User: The target is a Ner winged helix-turn-helix DNA-binding domain-containing protein from Enterobacterales. The site spans several helices and loops, mixing hydrophobic, small polar and basic side chains.

Target sequence: MLEYRSQGRGRPSHYDWHQADIIAALRKRGTTLAAVSREAGLSSSTLANTLSRPWPKGEWIIANYLEIHPSEIWPSRYFDQRGQLIERKVRDKS

Starting 71-residue minibinder: PLIPIPLTPEEADRVADSLTAEDELLLAQVAGLMPADGVTDDDEDEHRRFKTEAVSYFLPAREAQRRAAQQ

Predicted structure:
């Protein structure tokens, strides 16, 4: 089970992770975007959409694998201009 | 502008299964240039169609990069 560290609250730490850094983080853990996508029940290339556009389901899939909160990866998607955490709806997978 | 290669979803998945880290980055960059409606978790068919199209543009983009690198 993934354990949350203290969530970043109040404001984003910096900019969103670079797409290359997200890809590398998964590969350092011995997996790939395609493999994670298949493990989540998606087609092999579907999770890559998450790197390019907001998609709460894909964001949580990646973040859970990396054992961090998705707002650490994509602050711009989770914090407004005032630094307040935006409520995002995510459907759980059964 | 790139000319996409027509692919079935199965062909796109086979391409995606063998990508290097550099390839995955290019695919994400190409996908970011494509128009996309507000796709949600409940619209998995739209995600499936979108990603197949993204791979169809990725292949010629990669070929162009490879040809430039061979100059």
């Amino acid at each position: 089970m993934l354990e949350y560290r203290s969530q970043g609250r109040g404001r984003p730490s910096h900019y969103d992770w670079h797409q290359a850094d997200i890809i590398a983080a998964l590969r350092k853990r011995g997996t790939t975007l395609a493999a994670v996508s298949r493990e989540a029940g998606l087609s092999s290339s579907t999770l890559a959409n998450t790197l390019s556009r907001p998609w709460p389901k894909g964001e949580w899939i990646i973040a859970n694998y990396l054992e961090i909160h998705p707002s650490e990866i994509w602050p711009s998607r989770y914090f407004d201009q005032r630094g307040q955490l935006i409520e995002r709806k995510v459907r759980d997978k059964s | 502008p790139l000319i996409p290669i027509p692919l079935t979803p199965e062909e796109a998945d086979r391409v995606a299964d063998s990508l290097t880290a550099e390839d995955e980055l290019l695919l994400a960059q190409v996908a970011g240039l494509m128009p996309a409606d507000g796709v949600t978790d409940d619209d998995e068919d739209e995600h499936r169609r979108f990603k197949t199209e993204a791979v169809s543009y990725f292949l010629p983009a990669r070929e162009a990069q490879r040809r430039a690198a061979q100059q």

How are substitutions in this binder judged?

Model: All structures and effects on binding are computed, not measured. Each candidate is built on and compared with the template, meaning the best design so far.

User: What does T40D/D41F do?

Model: It is expected to enhance affinity and becomes the template. In this binder loop, T40 has no steady contact and D41 only grazes the target. Now D40 forms salt bridges with target R91 and K93, while F41 rests against target N49, R53 and W55. Charge pairing and aromatic packing plausibly both help, though their shares can't be separated.

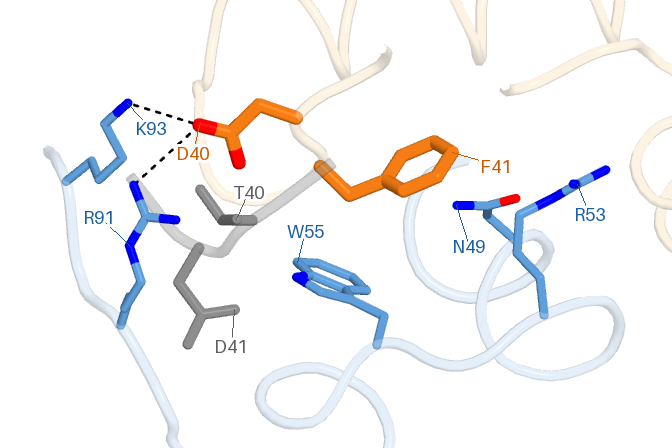
T40D/D41F near target N49, R53, W55, R91 and K93, with the old binder overlaid on the new pose, old side chains gray, new ones orange and target residues blue. Throughout, dashed lines are the polar contacts of just the one model drawn; a bond that most other predictions lack is treated as absent in the text.

User: What about D13A?

Model: Predicted binding is much weaker, so D13 stays. In the binder's first helix, the aspartate brushes target S43, S44 and S45, whereas alanine reaches only S44. Binder L27 also loses its packing against target A48. A polar group may suit these serines, but such light contacts hardly explain so large a drop.

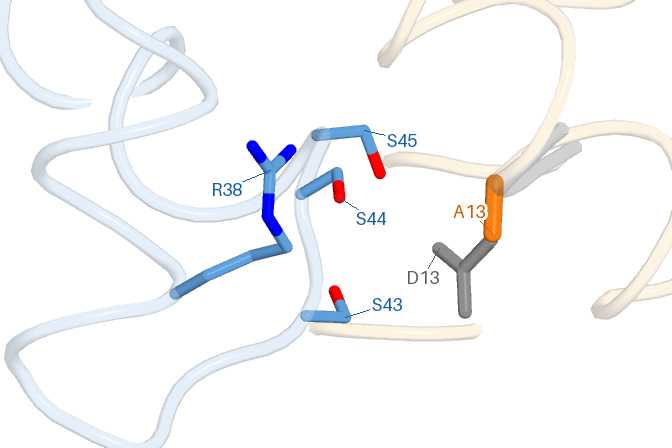
D13A beside target R38, S43, S44 and S45.

User: And A36W/F41I?

Model: That pair of loop substitutions comes out behind in the prediction. W36 keeps alanine's contact with target R53 and adds N49, while I41 keeps target R53 and W55 but loses N49. Binder A31's backbone hydrogen bond to target R53 also goes. Branched isoleucine may fit less well than a flat ring, though tryptophan could share the blame.

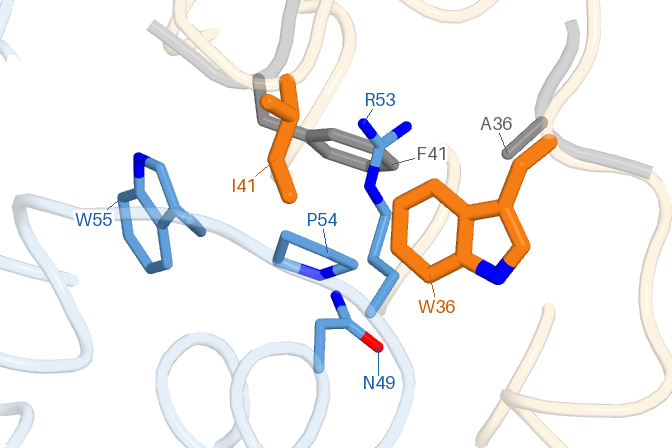
A36W/F41I with target N49, R53, P54 and W55.

User: How does Q29Y/F41I fare?

Model: This candidate is expected to be a much weaker binder. Position 29, in the binder's second helix, only skims target Q19 with either residue, and tyrosine loses a faint touch on S52. Of phenylalanine's target partners, I41 retains just W55. That again suggests the ring matters, without isolating it.

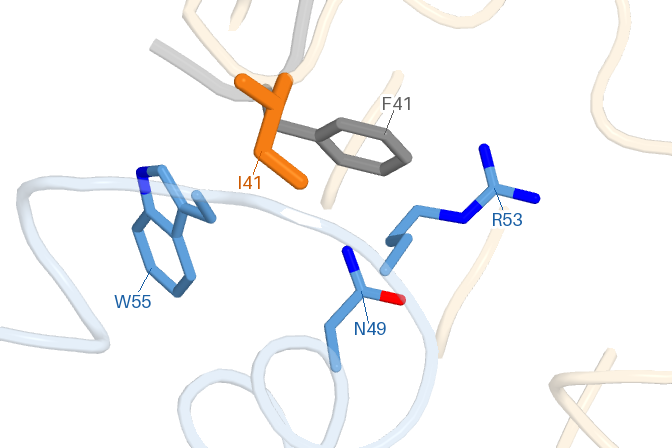
F41I with target N49, R53 and W55.

User: What happens with A36K/F41Y?

Model: It is expected to reduce affinity sharply. In the template, binder A36 and F41 both lie against target R53, but this candidate can't be placed reliably, so its contacts are unknown. Lysine might repel that arginine, or tyrosine's hydroxyl might be hard to accommodate.

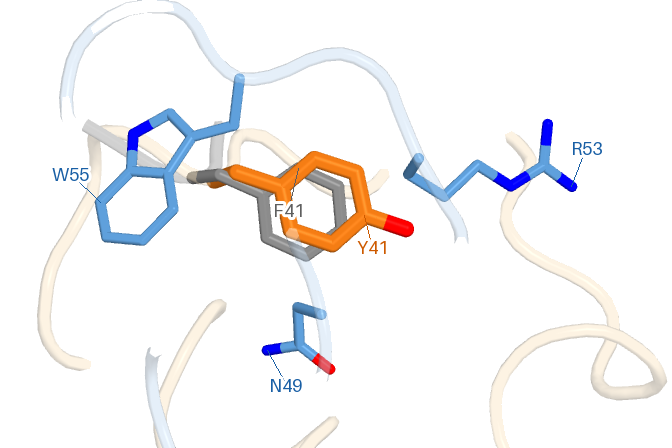
F41Y with target N49, R53 and W55.

User: And D42N?

Model: Predicted binding is weaker. Both residues hydrogen-bond from the binder loop to target W55, but asparagine loses the contact with target R91. A negative charge probably suits this basic neighborhood better than a neutral amide.

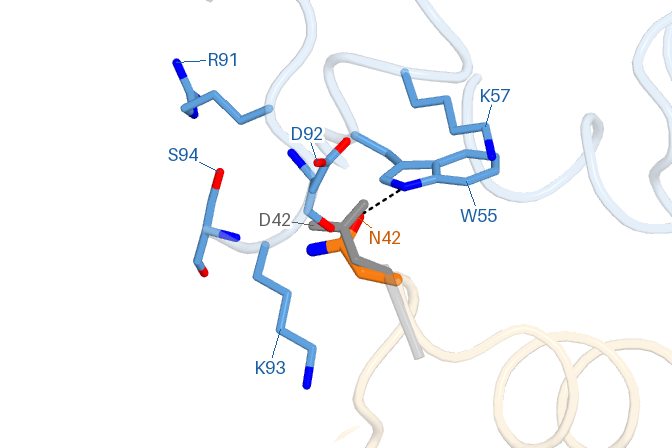
D42N among target W55, K57, R91, D92, K93 and S94.

User: What does K51G do?

Model: It comes out far ahead in the prediction and joins the template. Lysine, in the binder's third helix, lies against target S45 and T46, whereas glycine makes a backbone hydrogen bond to S45. Binder D13 also settles against target S44, although binder F41 loses its packing with target W55. Removing a positive charge that has no acidic partner on the target may let the helix sit more comfortably.

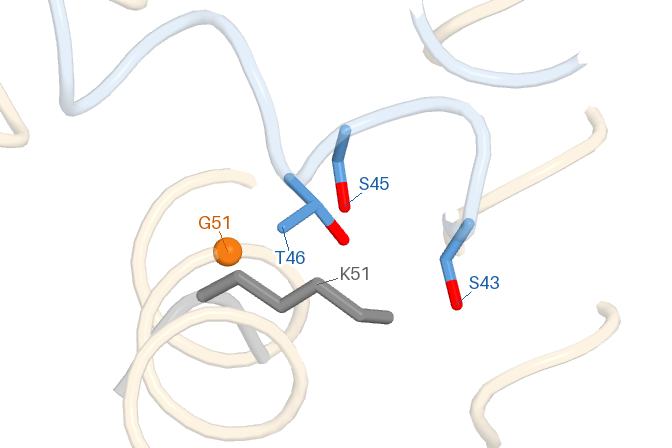
K51G beside target S43, S45 and T46.

User: How about E24F/E44K?

Model: Predicted binding is far weaker, with no dependable pose. In the template's second helix, E24 lies against target I23 and L33, forms a salt bridge with R27 and hydrogen-bonds to the L33 backbone. Phenylalanine can make neither polar interaction. Binder E44, in the third helix, touches target L42 and pairs with K57, which lysine could repel. Either substitution might be responsible.

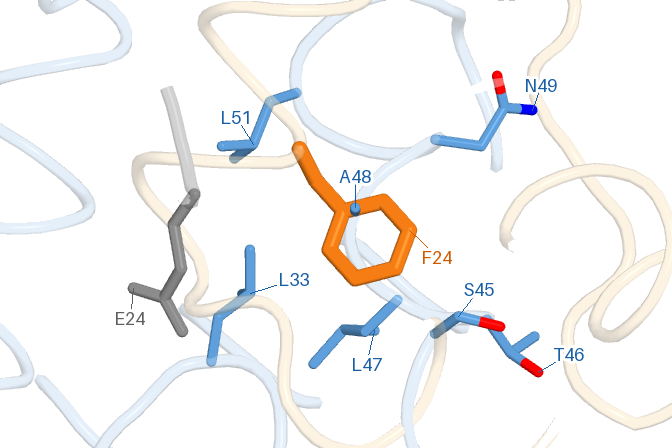
E24F overlaid on the earlier design's pose, with target L33, S45, T46, L47, A48, N49 and L51.

User: And L19M/G51M?

Model: This is expected to be a stronger binder, and both substitutions carry forward. Binder loop position 19 keeps its backbone hydrogen bond to target R27. M51 trades glycine's hydrogen bond for packing against target S45, T46 and N49. Neither substitution is tested alone, but a long neutral side chain seems to fit at 51, suggesting that lysine's drawback is charge more than size.

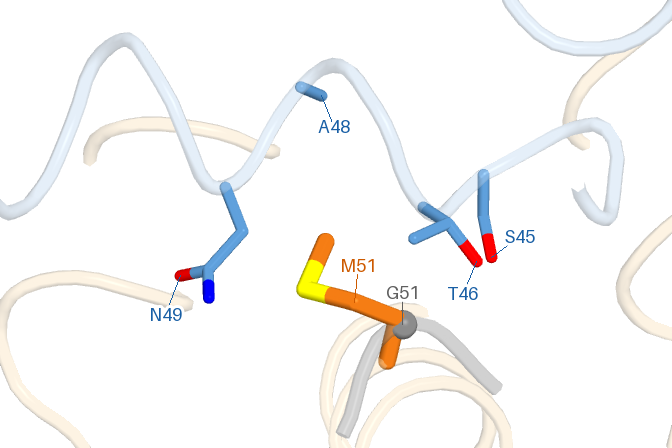
G51M with target S45, T46, A48 and N49.

User: What about A36S?

Model: Predicted binding is about the same, so the template keeps alanine. Either residue in this binder loop only grazes target R53, leaving the added hydroxyl little apparent role.

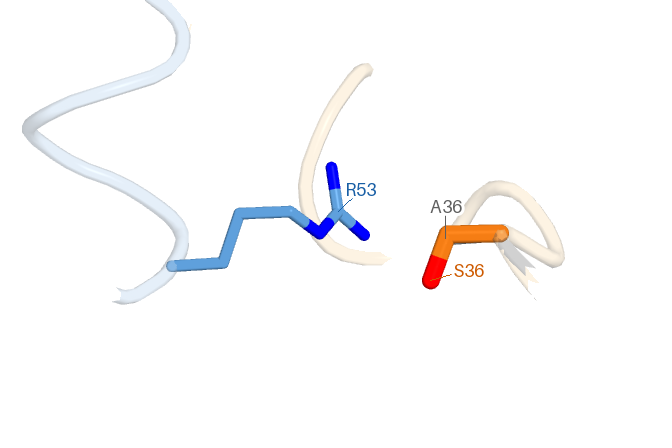
A36S near target R53.

User: And L33R/D45E?

Model: The pair comes out level in the prediction and isn't kept. These positions, in the binder's second and third helices, make no lasting target contact before or after, which probably explains their tolerance.

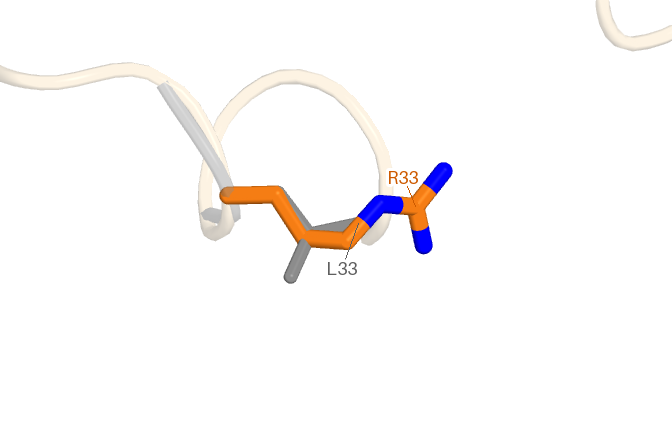
L33R, with no target residue close enough to draw.

User: How does D13Y/A21Q fare?

Model: It is expected to reduce affinity. Y13 lies against target R38, S43 and S44 but gives up aspartate's hydrogen bond to the S44 backbone. Q21, in the binder's second helix, extends alanine's contact with target R27 to I23 and A24. Broader contact may not repay the lost bond. That fits D13A, although glutamine could also contribute.

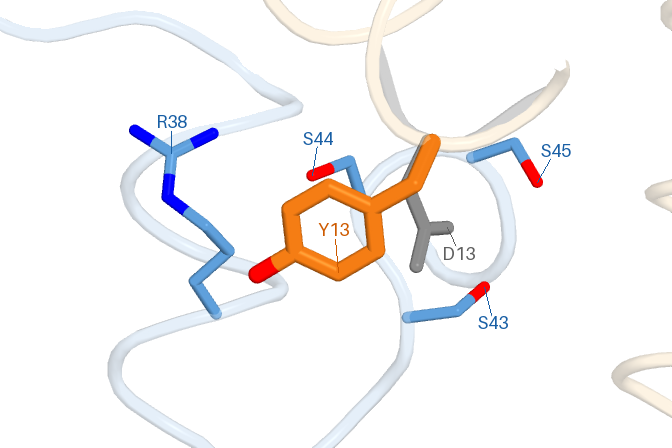
D13Y beside target R38, S43, S44 and S45.

User: What does T20Y do?

Model: It comes out far behind in the prediction. Threonine and tyrosine alike merely brush target R27 from the loop between the binder's first two helices, so the contacts don't explain the loss.

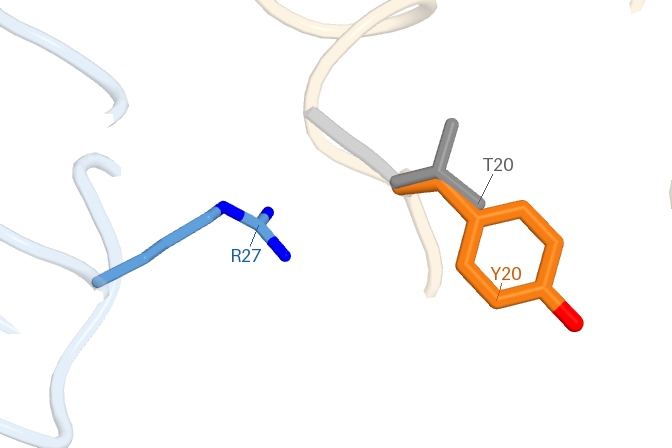
T20Y near target R27.

User: And A28V/E44D?

Model: Expected affinity is essentially unchanged, and the template stands. V28, in the binder's second helix, keeps alanine's contact with target L51 and its backbone hydrogen bond to S52, and adds packing against Q19, A48 and S52. D44 exchanges glutamate's contact with target L42 for a salt bridge to K57. These effects may be small or may cancel.

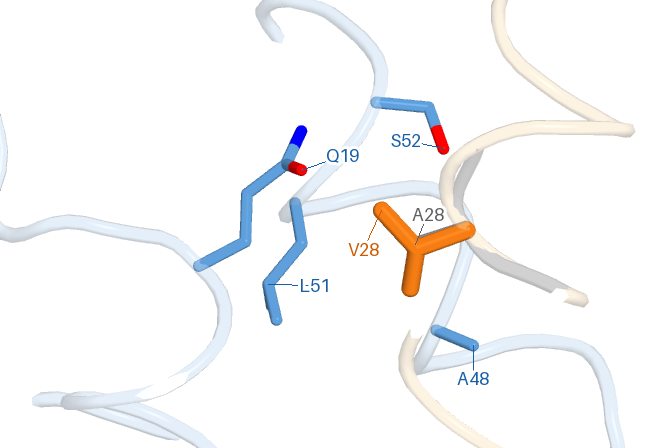
A28V with target Q19, A48, L51 and S52.

User: What about A21G?

Model: It makes no clear difference to predicted binding, so alanine stays. A21 rests against target R27, while glycine only skims target I23 and R27. The methyl group apparently contributes little.

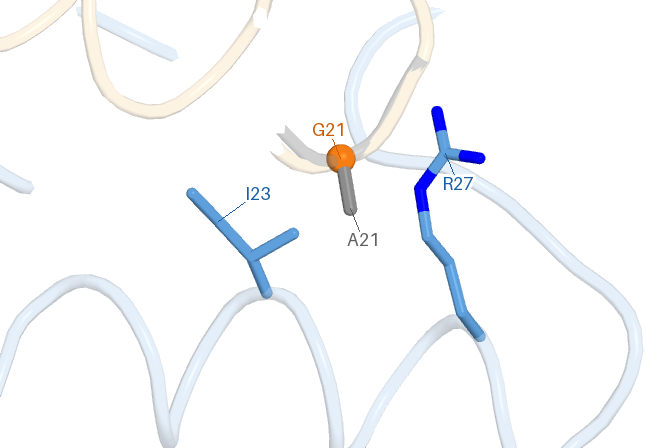
A21G near target I23 and R27.

User: How does T20D do?

Model: It ties with the template in the prediction and isn't adopted. Like threonine, aspartate makes only glancing contact with target R27, forming no salt bridge. Since a small residue is tolerated here, tyrosine's penalty may reflect bulk or loop shape.

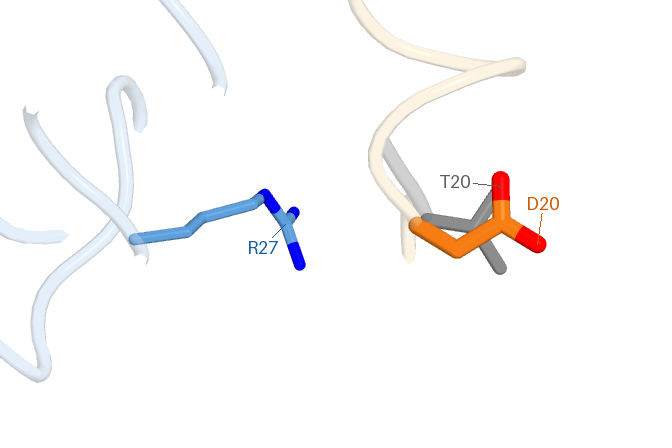
T20D near target R27.

User: And E44D/E53K?

Model: Predicted binding holds about steady, and neither is kept. D44 leaves target L42, pairs with K57 and touches S94, but it also approaches target D92, whose like charge may offset any gain. Binder position 53, in the third helix, has no steady target contact with either charge.

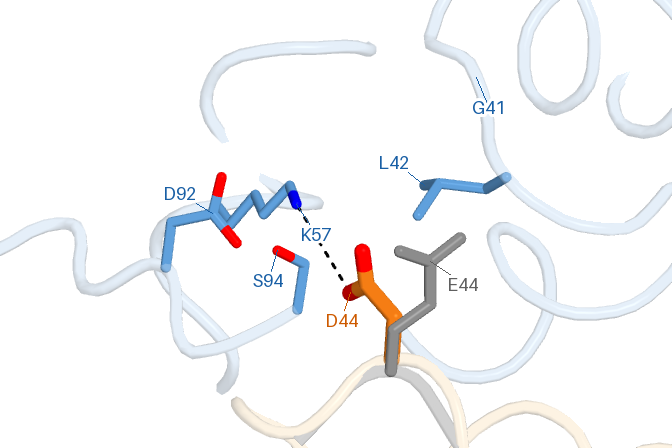
E44D among target G41, L42, K57, D92 and S94.

User: Which design ranks highest overall?

Model: The one carrying L19M/T40D/D41F/K51M relative to the start. Its predicted binding is far stronger than the starting design's, and its interface is modelled with confidence.

Its sequence: PLIPIPLTPEEADRVADSMTAEDELLLAQVAGLMPADGVDFDDEDEHRRFMTEAVSYFLPAREAQRRAAQQ

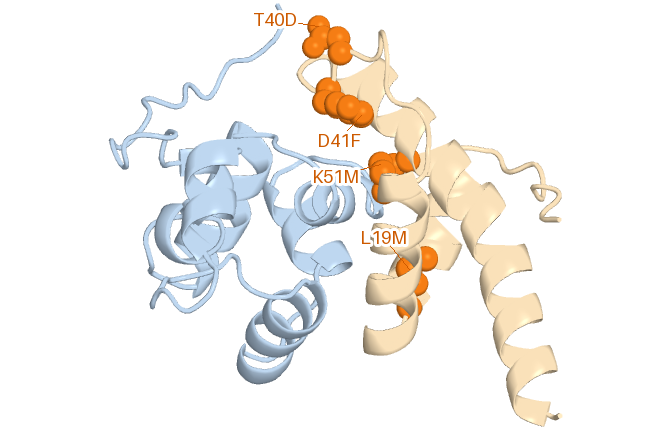
The whole final complex, with the target pale blue, the binder pale orange and side chains that differ from the start as orange spheres.

User: What does this target want from a binder?

Model: The predictions favor acidic side chains facing the target's basic ones: binder D17 with target R38, E24 with R27, D40 with K93 and D42 with R91. They also favor aspartate at binder 13, hydrogen-bonded to the backbone of target S44.

For packing, they favor phenylalanine at binder 41 against target R53, and an uncharged residue such as methionine at 51 against target S45, T46 and N49. Binder L25 covers target Q19, A20 and I23, a small residue at 28 meets target L51, and binder H47 and F50 both contact target N49. The roles of binder D17, L25, H47 and F50 rest on modelled contacts alone.

In the binder, the predictions argue against lysine at 51, alanine at 13, asparagine at 42 and tyrosine at 20. Replacing E24 or F41 also looks unfavorable, though that evidence comes from paired substitutions.